Client: Which surface of the target, a DUF1737 domain-containing protein, does this antibody Fv cover?

Target sequence: MKLYRYLTGPDDSAFCARVTKALNHGWELYEAPTMTFNGTHVIVGQAICKTIDENYDPEMDILDVLKNNA

Starting Fv: VH: EVQLVESGGGLVKPGGSLRLSCAASGFTLSRFDMHWVRQTPEKRLEWVATITSYKGRTYFPDSVKGRFTISRDNAKNSLYLQMNSLRAEDTAVYYCARLSVNIYAGYHDENHVWGQGTTVTVSS VL: DIVMTQTPLSLSVTPGQPASISCKSSQRVIDDDNVNWLNWYLQKPGQSPQLLIYYGTNRFSGVPDRFSGSGSGTDFTLKISRVEAEDVGVYYCMQRFEYPLTFGGGTKVEIK

Computed backbone of the complex, before any changes:
């Protein structure tokens, strides 16, 4: 099955560190990063994807699956 | 109706071994992270084991690591806790549990469930 | 290990009055996706624990709307707007943010 995360956060080095950690745990970048202003701060985003050796089941708790494959 | 039923509790001497069983019905056990949680005589809740749905990874607290193992038998839809080198402080009611909650939009599922518990007493 | 501290240890409530239970974690239990891995349970006398609130604020199916969860990160609160006789038991918070999974010490709620 294919996993999806949309990482968001402030435009800072901590966000880059989160993406770097994900890349080294089998995640791949999906599309270009995003940037927006929420009225107070700049917010950046990066979609990431990963394929795992499991069949998708709509009964799964996807948050548990994502956590176990972070 | 989803249900978990524990069995295999009893009286055992320190240093002994015991195997707990948990039979699942109304759902496929291997699709979910499964847990063992114990309740001490003082009513404190303590997590003791997890087996994950993906890859069957196992986790334990330091208090039981190396003494307890967790496994499942998918053909029997059952979860097991093997307890070795038992100590007085392992005396508790042992629950098996599915701690997940389905967050799938527009879908209701009673996927969070605890068994009734089985009592383990470790005493000389 | 993440220590979960519940206050008060016990609560004696007149029927129909509100109740509030605090749970504080020694570390943040919110992940990088802003999910708080915090559950609230009620264990009624002679029963297994039952889920009331998951992910800090979400009411589980079949739980009356007089129960509400609030808070984020390290500070969480369970509120009962009007305590009823069936609400008697021990309330626990639990984090499943990281291993080992840990529970609060419990809060006993009684009717006076």
């Amino acid at each position: 099955m294919k996993l999806y995360r949309y990482l968001t956060g402030p435009d800072d080095s901590a966000f880059c560190a989160r993406v770097t950690k994900a890349l080294n745990h089998g995640w791949e970048l999906y599309e270009a990063p995003t940037m927006t202003f929420n009225g107070t701060h700049v917010i950046v985003g990066q979609a990431i994807c990963k394929t795992i050796d499991e069949n998708y089941d709509p009964e799964m708790d996807i948050l548990d699956v994502l956590k176990n494959n972070a | 109706e989803v249900q978990l039923v524990e069995s295999g509790g009893g009286l055992v001497k320190p240093g002994g071994s015991l195997r707990l069983s948990c039979a699942a019905s109304g759902f496929t056990l291997s699709r979910f992270d499964m847990h063992w949680v114990r309740q001490t005589p003082e009513k404190r809740l303590e997590w003791v084991a997890t087996i994950t749905s993906y890859k069957g990874r196992t986790y334990f607290p330091d208090s039981v690591k190396g003494r307890f193992t967790i496994s499942r038998d998918n053909a029997k839809n059952s979860l097991y806790l093997q307890m070795n080198s038992l100590r007085a402080e392992d005396t508790a009611v042992y629950y098996c549990a599915r701690l997940s909650v389905n967050i799938y939009a527009g879908y209701h599922d009673e996927n969070h469930v605890w068994g009734q518990g089985t009592t383990v007493t470790v005493s000389s | 290990d993440i220590v979960m501290t519940q206050t008060p240890l016990s609560l004696s409530v007149t029927p129909g009055q509100p109740a509030s239970i605090s749970c504080k974690s020694s570390q943040r239990v919110i992940d990088d996706d802003n999910v708080n891995w915090l559950n609230w349970y009620l264990q009624k006398p002679g029963q297994s624990p039952q889920l009331l609130i998951y992910y800090g604020t979400n009411r589980f199916s079949g739980v009356p709307d007089r129960f509400s969860g609030s808070g984020s990160g390290t500070d969480f609160t369970l509120k009962i707007s009007r305590v009823e006789a069936e609400d008697v038991g021990v309330y626990y918070c639990m984090q499943r943010f990281e291993y080992p999974l840990t529970f609060g010490g419990g809060t006993k709620v009684e009717i006076k």

Consultant: Mainly an acidic loop and the following helix, from about Glu54 to Asn68, plus a patch around Arg5 and Arg18. Every structure and binding effect here is computed, not measured. Numbering is sequential along each chain; antibody residues are marked heavy-chain or light-chain, and the rest are the target's.

Client: Heavy-chain His108, in CDR-H3, has no stable contact. Does His108Pro cost us any binding?

Consultant: No, predicted binding holds, and the starting design remains the parent sequence. Proline makes no lasting contact either, which probably explains the tolerance.

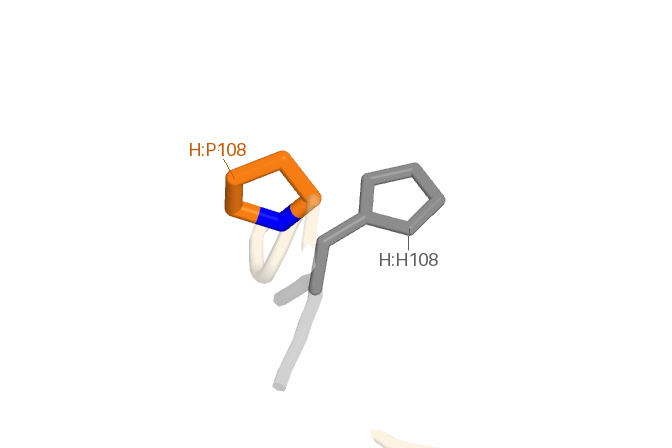
Heavy-chain His108Pro, with the old side chain gray and the new orange; target residues, blue in close-ups, are too distant to appear. Each close-up shows one of several predicted models, with close polar atoms joined by dashes; the text goes by what most predictions agree on, which may be fewer bonds.

Client: Heavy-chain Phe32 rests against Glu59, and light-chain Phe97 hydrogen-bonds to Lys67 through its backbone. Is a candidate with Phe32Arg and Phe97Leu likely to gain or lose affinity?

Consultant: Likely to gain, and both carry forward. Arginine adds a salt bridge to Glu59 and a hydrogen bond to its backbone, while leucine keeps the Lys67 bond. Heavy-chain Tyr104 and Tyr107 also reach Ile62 and Pro58. A positive charge plausibly suits the acidic loop, but either substitution could be responsible.

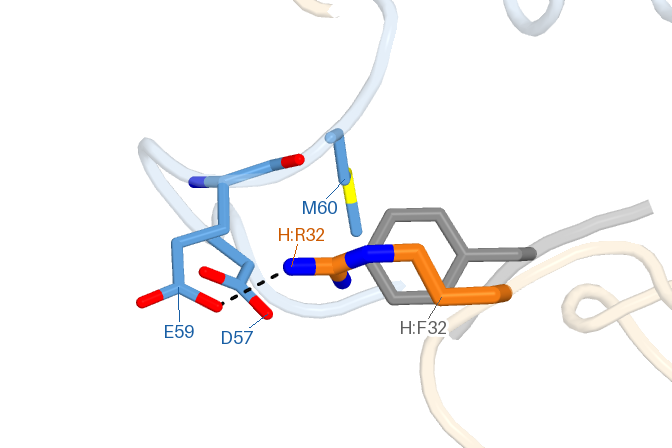
Heavy-chain Phe32Arg with target Asp57, Glu59 and Met60.

Client: Heavy-chain Ser100 lies against Asp61; light-chain Val35 has no regular partner. Is the effect of Ser100Tyr with Val35Ala positive, negative or null?

Consultant: Strongly negative in the prediction, so neither is kept. No reliable bound structure emerges. Tyrosine may be too large for the space beside Asp61, though the alanine could also contribute.

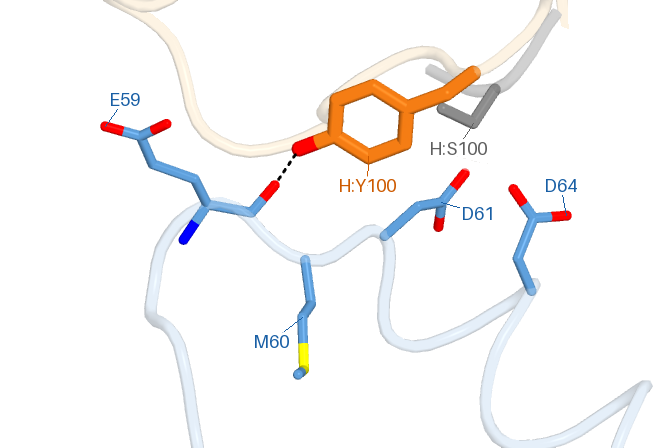
Heavy-chain Ser100Tyr with target Glu59, Met60, Asp61 and Asp64.

Client: Heavy-chain Arg32 pairs with Glu59, while heavy-chain Ser53 has no firm contact. Up, down or flat after Arg32Phe and Ser53Asn?

Consultant: Computed binding is flat, and the parent sequence stays. Phenylalanine leans on Asp61, asparagine only grazes the helix, and heavy-chain Tyr54 picks up Asp57 and Met60. These contacts may offset the lost salt bridge.

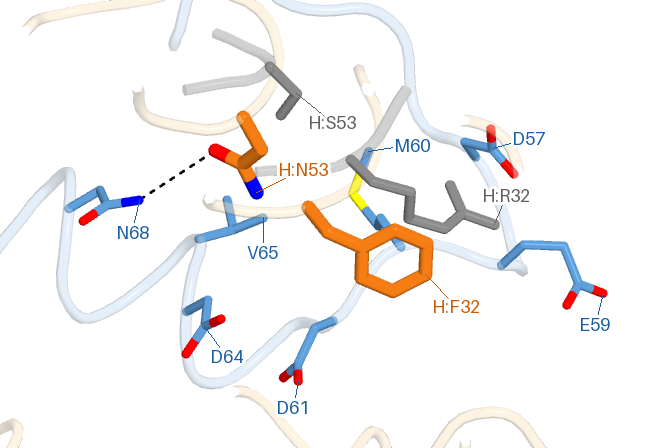
Heavy-chain Arg32Phe and Ser53Asn with target Glu59, Asp61, Asp64, Val65 and Asn68.

Client: What happens if heavy-chain Arg32Phe, at that Glu59 contact, comes instead with heavy-chain Gly56Asp, where glycine has no settled partner?

Consultant: Binding probably stays level, and neither is adopted. The ring lies against Glu59 and Asp61, while aspartate finds no partner. Packing apparently can stand in for charge at heavy-chain position 32.

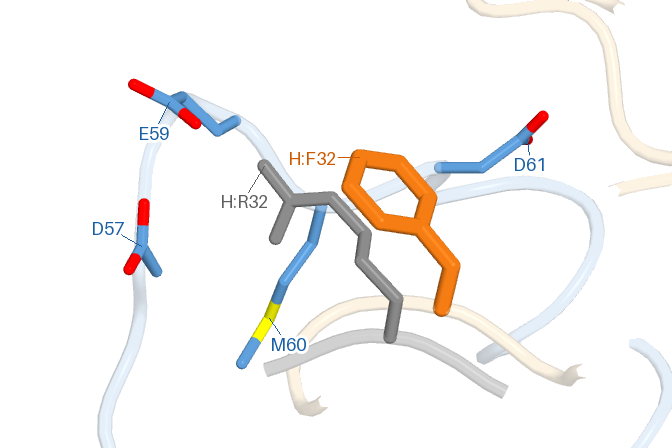
Heavy-chain Arg32Phe with target Asp57, Glu59, Met60 and Asp61.

Client: Heavy-chain Asp33 hydrogen-bonds to Asn68 but sits near the similarly charged Asp64. Does Asp33Asn cost us anything?

Consultant: No predicted cost, but no gain, so aspartate stays. Asparagine only brushes Asp61 and Asp64, and the Asn68 bond is gone. Relieving the repulsion and losing that bond may roughly cancel.

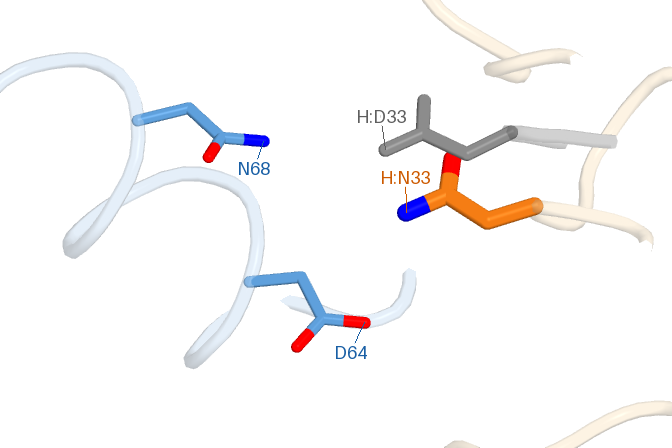
Heavy-chain Asp33Asn with target Asp64 and Asn68.

Client: The backbone of heavy-chain Val101 bonds to Asp61, and light-chain Trp37 covers Leu63, Asp64 and Lys67. Assess Val101Phe with Trp37Gln.

Consultant: Likely to lose a great deal of affinity, so the candidate is dropped. Its placement is too uncertain to read contacts from. Glutamine probably cannot replace a broad ring against the helix, and phenylalanine might crowd CDR-H3.

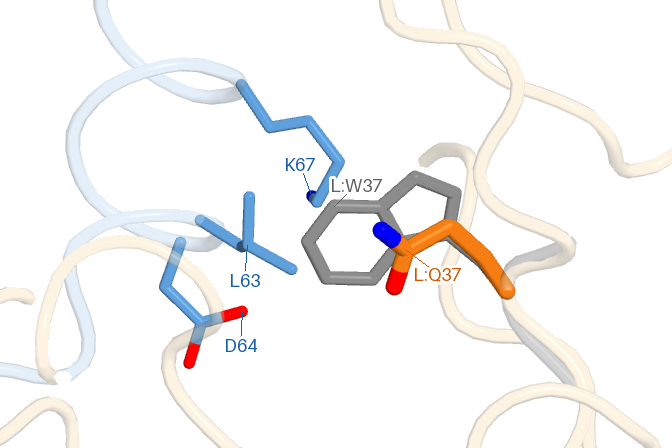
Light-chain Trp37Gln, laid onto the parent pose, with target Leu63, Asp64 and Lys67.

Client: Heavy-chain Ser100 touches Asp61, and heavy-chain Tyr104 touches Ile62. Is Ser100Ala with Tyr104Arg positive, negative or null for affinity?

Consultant: Null, as modelled, leaving the parent sequence unchanged. Alanine still fits against Asp61, suggesting that small size matters more there than the hydroxyl. Arginine settles on Glu59, perhaps trading one contact for another.

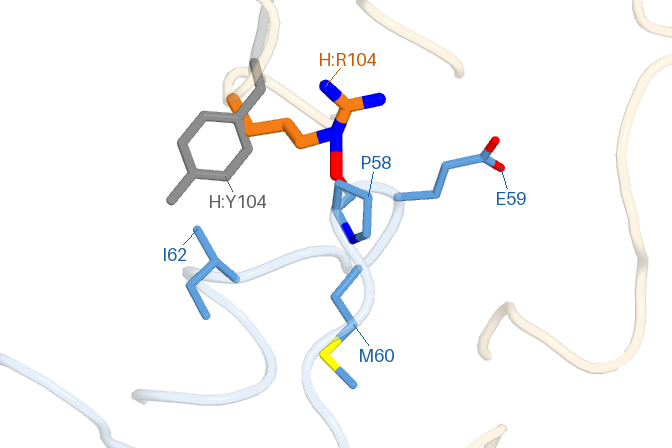
Heavy-chain Tyr104Arg with target Pro58, Glu59, Met60 and Ile62.

Client: Heavy-chain Gly106, in CDR-H3, makes no consistent contact. Up, down or flat after Gly106Glu?

Consultant: Predicted binding is up, and this becomes the parent sequence. Glutamate hydrogen-bonds to Tyr56, lies against Tyr56 and Pro58, and forms a backbone-to-backbone bond with Pro58. Heavy-chain Arg31 also gains a salt bridge to Glu59. This lone substitution earns the credit, probably by anchoring CDR-H3 to more of the target loop.

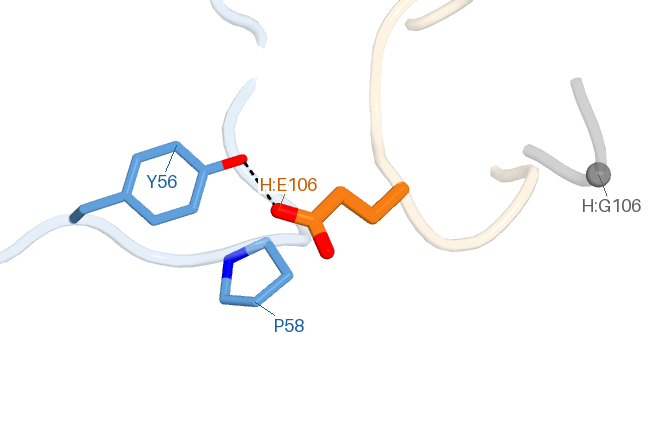
Heavy-chain Gly106Glu, with the old binder laid onto the new pose, beside target Tyr56 and Pro58.

Client: Heavy-chain Asn102 bonds to Asp61 and the backbone of Glu59 and Met60, while heavy-chain Glu106 holds Tyr56 and Pro58. What happens with Asn102Trp and Glu106Leu?

Consultant: Binding probably deteriorates sharply, and both are discarded. There is no trustworthy complex to inspect, but these hydrophobic side chains would presumably forfeit hydrogen bonds, and tryptophan may not fit.

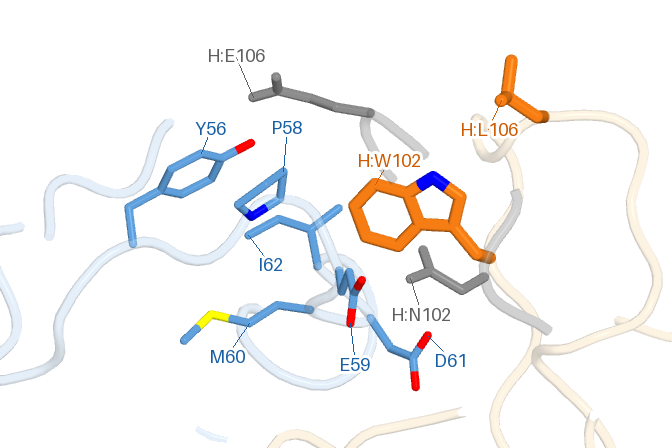
Heavy-chain Asn102Trp and Glu106Leu with target Tyr56 and Pro58 through Ile62.

Client: In CDR-L3, light-chain Arg96 forms a salt bridge with Asp64, and light-chain Leu101 has no stable contact. Do Arg96His and Leu101Tyr cost us binding?

Consultant: No, they are predicted to gain binding, and both are kept. The histidine backbone and the tyrosine each hydrogen-bond to Lys67, and heavy-chain Arg32 gains a salt bridge to Asp61. Engaging the lysine more fully may outweigh the lost Asp64 pairing, though the two substitutions cannot be separated.

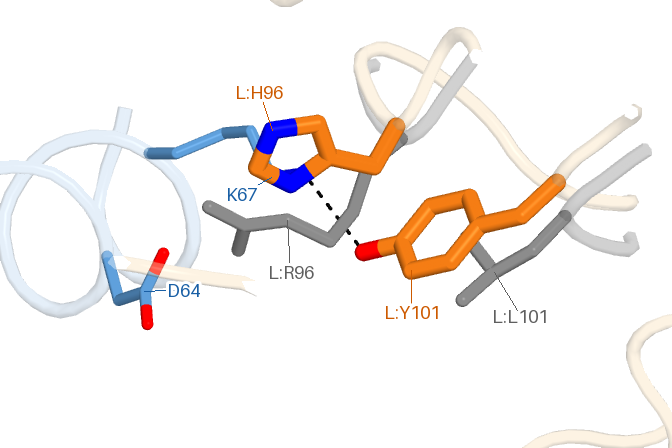
Light-chain Arg96His and Leu101Tyr with target Asp64 and Lys67.

Client: Heavy-chain Arg98 has a salt bridge to Asp61; heavy-chain Ser100 touches Asp61 and bonds to Asp64. Is Arg98Tyr with Ser100Phe likely to gain or lose affinity?

Consultant: Likely to lose heavily, so the parent sequence stands. No dependable binding arrangement appears. This again suggests a ring is too bulky in place of that serine, although removing a positive partner for Asp61 could matter as much.

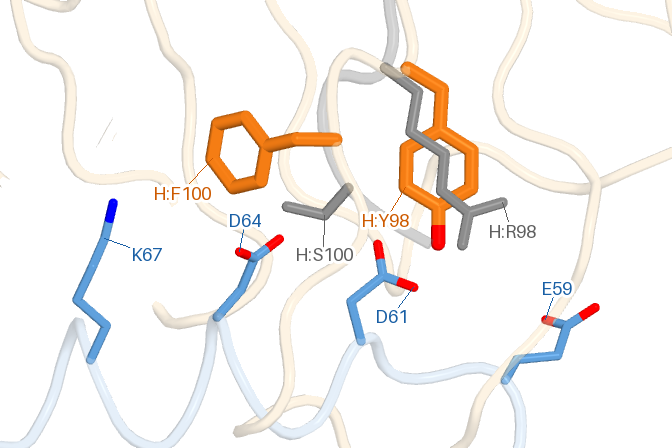
Heavy-chain Arg98Tyr and Ser100Phe, laid onto the parent pose, with target Glu59, Asp61, Asp64 and Lys67.

Client: Heavy-chain Arg32 now engages Glu59 and Asp61, and the backbone of light-chain Leu97 bonds to Lys67. Is Arg32Phe with Leu97Phe positive, negative or null?

Consultant: The computed effect is strongly negative, and neither carries forward. Both rings merely skim those partners, and heavy-chain Arg98 loses its Asp61 salt bridge. Since heavy-chain Phe32 is tolerated in earlier candidates, the light-chain ring or the changed surroundings may explain the difference.

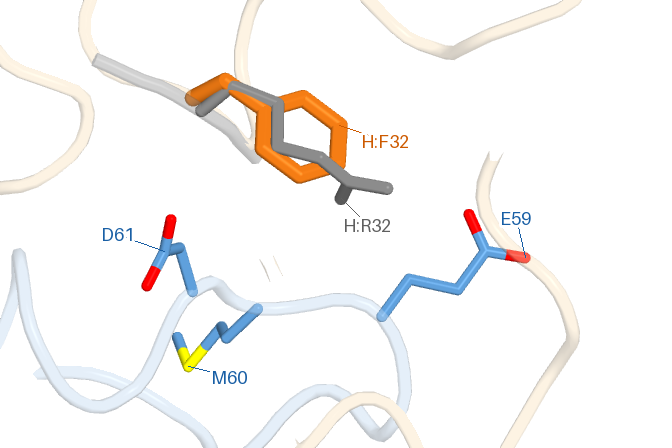
Heavy-chain Arg32Phe with target Glu59, Met60 and Asp61.

Client: Light-chain Tyr55, in CDR-L2, rests on Leu63. Up, down or flat after Tyr55Phe?

Consultant: Far down in predicted binding, so tyrosine stays. Phenylalanine still meets Leu63, yet heavy-chain Arg32 and Arg98 both lose their bridges to Asp61. The local contact does not explain this; the hydroxyl may help organize neighboring loops.

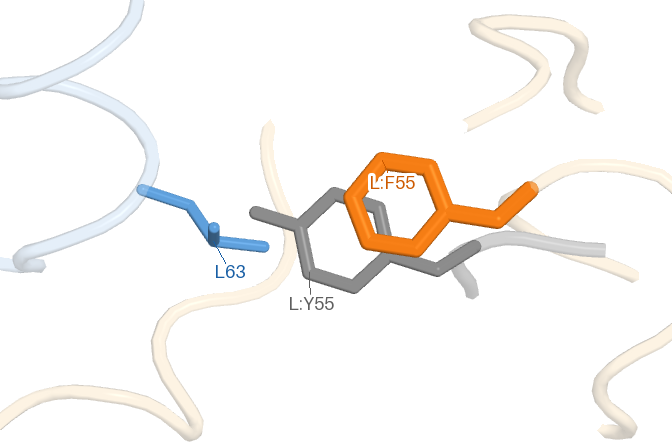
Light-chain Tyr55Phe with target Leu63.

Client: Heavy-chain Arg57 just brushes Asn68. Light-chain Asp32 contacts Arg18 and forms a salt bridge with Lys21. What happens with Arg57Met and Asp32Ser?

Consultant: Binding probably deteriorates greatly, and the candidate is set aside. Methionine makes no lasting contact. Serine keeps a backbone bond to Arg18 and adds a hydrogen bond to Arg5, but loses Lys21. This basic patch plausibly prefers an acid, though the heavy-chain substitution may share the blame.

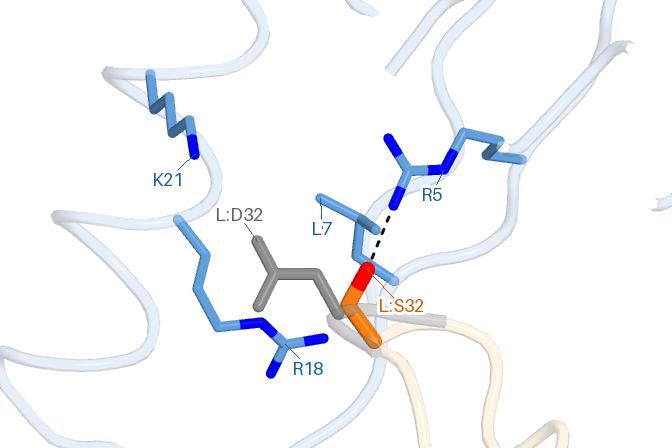
Light-chain Asp32Ser with target Arg5, Leu7, Arg18 and Lys21.

Client: Heavy-chain Arg32 holds Glu59 and Asp61, and heavy-chain Tyr54 lies against Ile52, Glu54 and Asn69. Do Arg32Val and Tyr54Leu cost us anything?

Consultant: No, modelled binding improves, and both enter the parent sequence. Valine sits against Asp61, while leucine keeps Glu54 and reaches Met60 and Val65. Heavy-chain Ile103 also meets Ile62. Better hydrophobic packing may more than repay the arginine's lost bonds, but the gain belongs to the pair.

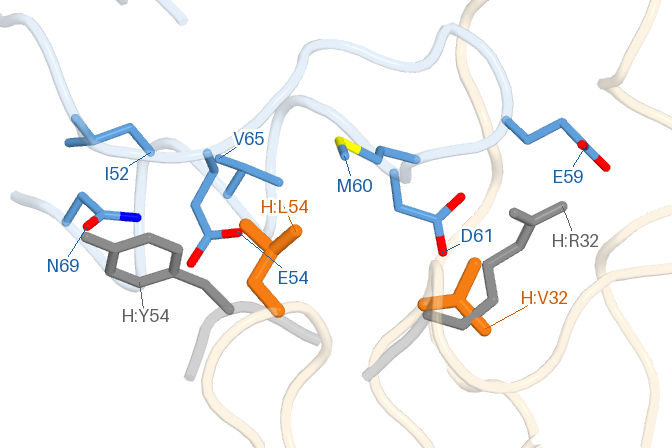
Heavy-chain Arg32Val and Tyr54Leu with target Glu54, Glu59, Met60, Asp61 and Val65.

Client: Heavy-chain Thr28 grazes Glu59, and light-chain His96 bonds to Lys67 through its backbone. Assess Thr28Leu with His96Val.

Consultant: Likely to lose much affinity, so neither is retained. Leucine has no stable contact, and valine keeps the Lys67 bond, which leaves the drop largely unexplained. Heavy-chain Asn102 loses bonds to Pro58 and Asp61, hinting at an indirect shift in CDR-H3.

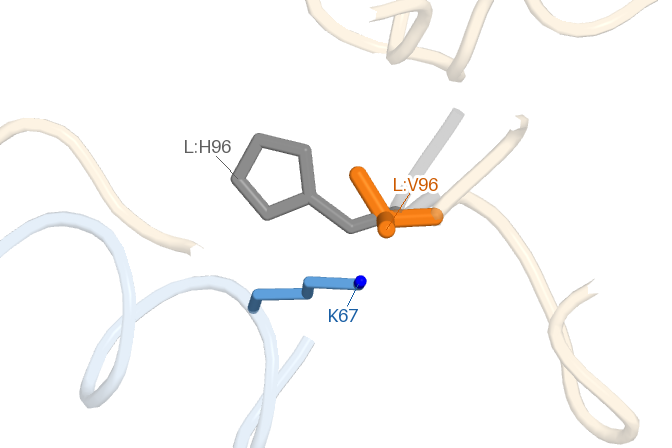
Light-chain His96Val with target Lys67.

Client: Which candidate is best overall?

Consultant: The one carrying heavy-chain Phe32Val, Tyr54Leu and Gly106Glu with light-chain Arg96His, Phe97Leu and Leu101Tyr. It is predicted to bind far better than the start, with a confidently modelled interface.

Its sequence: VH: EVQLVESGGGLVKPGGSLRLSCAASGFTLSRVDMHWVRQTPEKRLEWVATITSLKGRTYFPDSVKGRFTISRDNAKNSLYLQMNSLRAEDTAVYYCARLSVNIYAEYHDENHVWGQGTTVTVSS VL: DIVMTQTPLSLSVTPGQPASISCKSSQRVIDDDNVNWLNWYLQKPGQSPQLLIYYGTNRFSGVPDRFSGSGSGTDFTLKISRVEAEDVGVYYCMQHLEYPYTFGGGTKVEIK

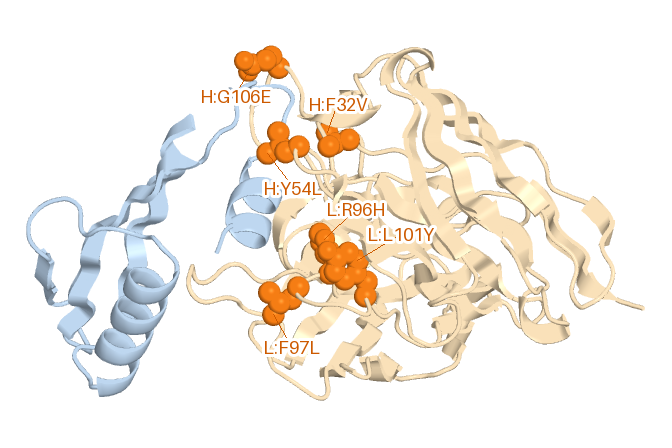
The whole final complex, target pale blue and binder pale orange, with side chains that differ from the start as orange spheres.

Client: So what does this target want from a binder?

Consultant: Along the acidic loop, the predictions favor positive charges and hydrogen bonds: heavy-chain Arg31 at Asp57 and Glu59, heavy-chain Arg98 at Asp61, and heavy-chain Asn102 along the backbone. Beside them, they favor aliphatic heavy-chain Val32 and Leu54 together, and a small residue at heavy-chain position 100. Heavy-chain Glu106 is favored too, although in the final complex heavy-chain Tyr104 holds Tyr56 and Pro58 in its place.

On the helix, they favor surrounding Leu63 with heavy-chain Ile103 and light-chain Trp37 and Tyr55, and hydrogen-bonding Lys67 through light-chain Tyr101 and the backbones of light-chain His96 and Leu97. The basic patch of Arg5, Arg18 and Lys21 suits the acidic light-chain Asp32 and Asp33.

The clearest thing to avoid is removing the hydroxyl of light-chain Tyr55. Paired substitutions also argue, less directly, against rings at heavy-chain position 100, hydrophobic replacements for the polar contacts of CDR-H3, and giving up light-chain Asp32 or Trp37. Even where a residue contacts the target only through its backbone, its side chain may still matter to predicted binding.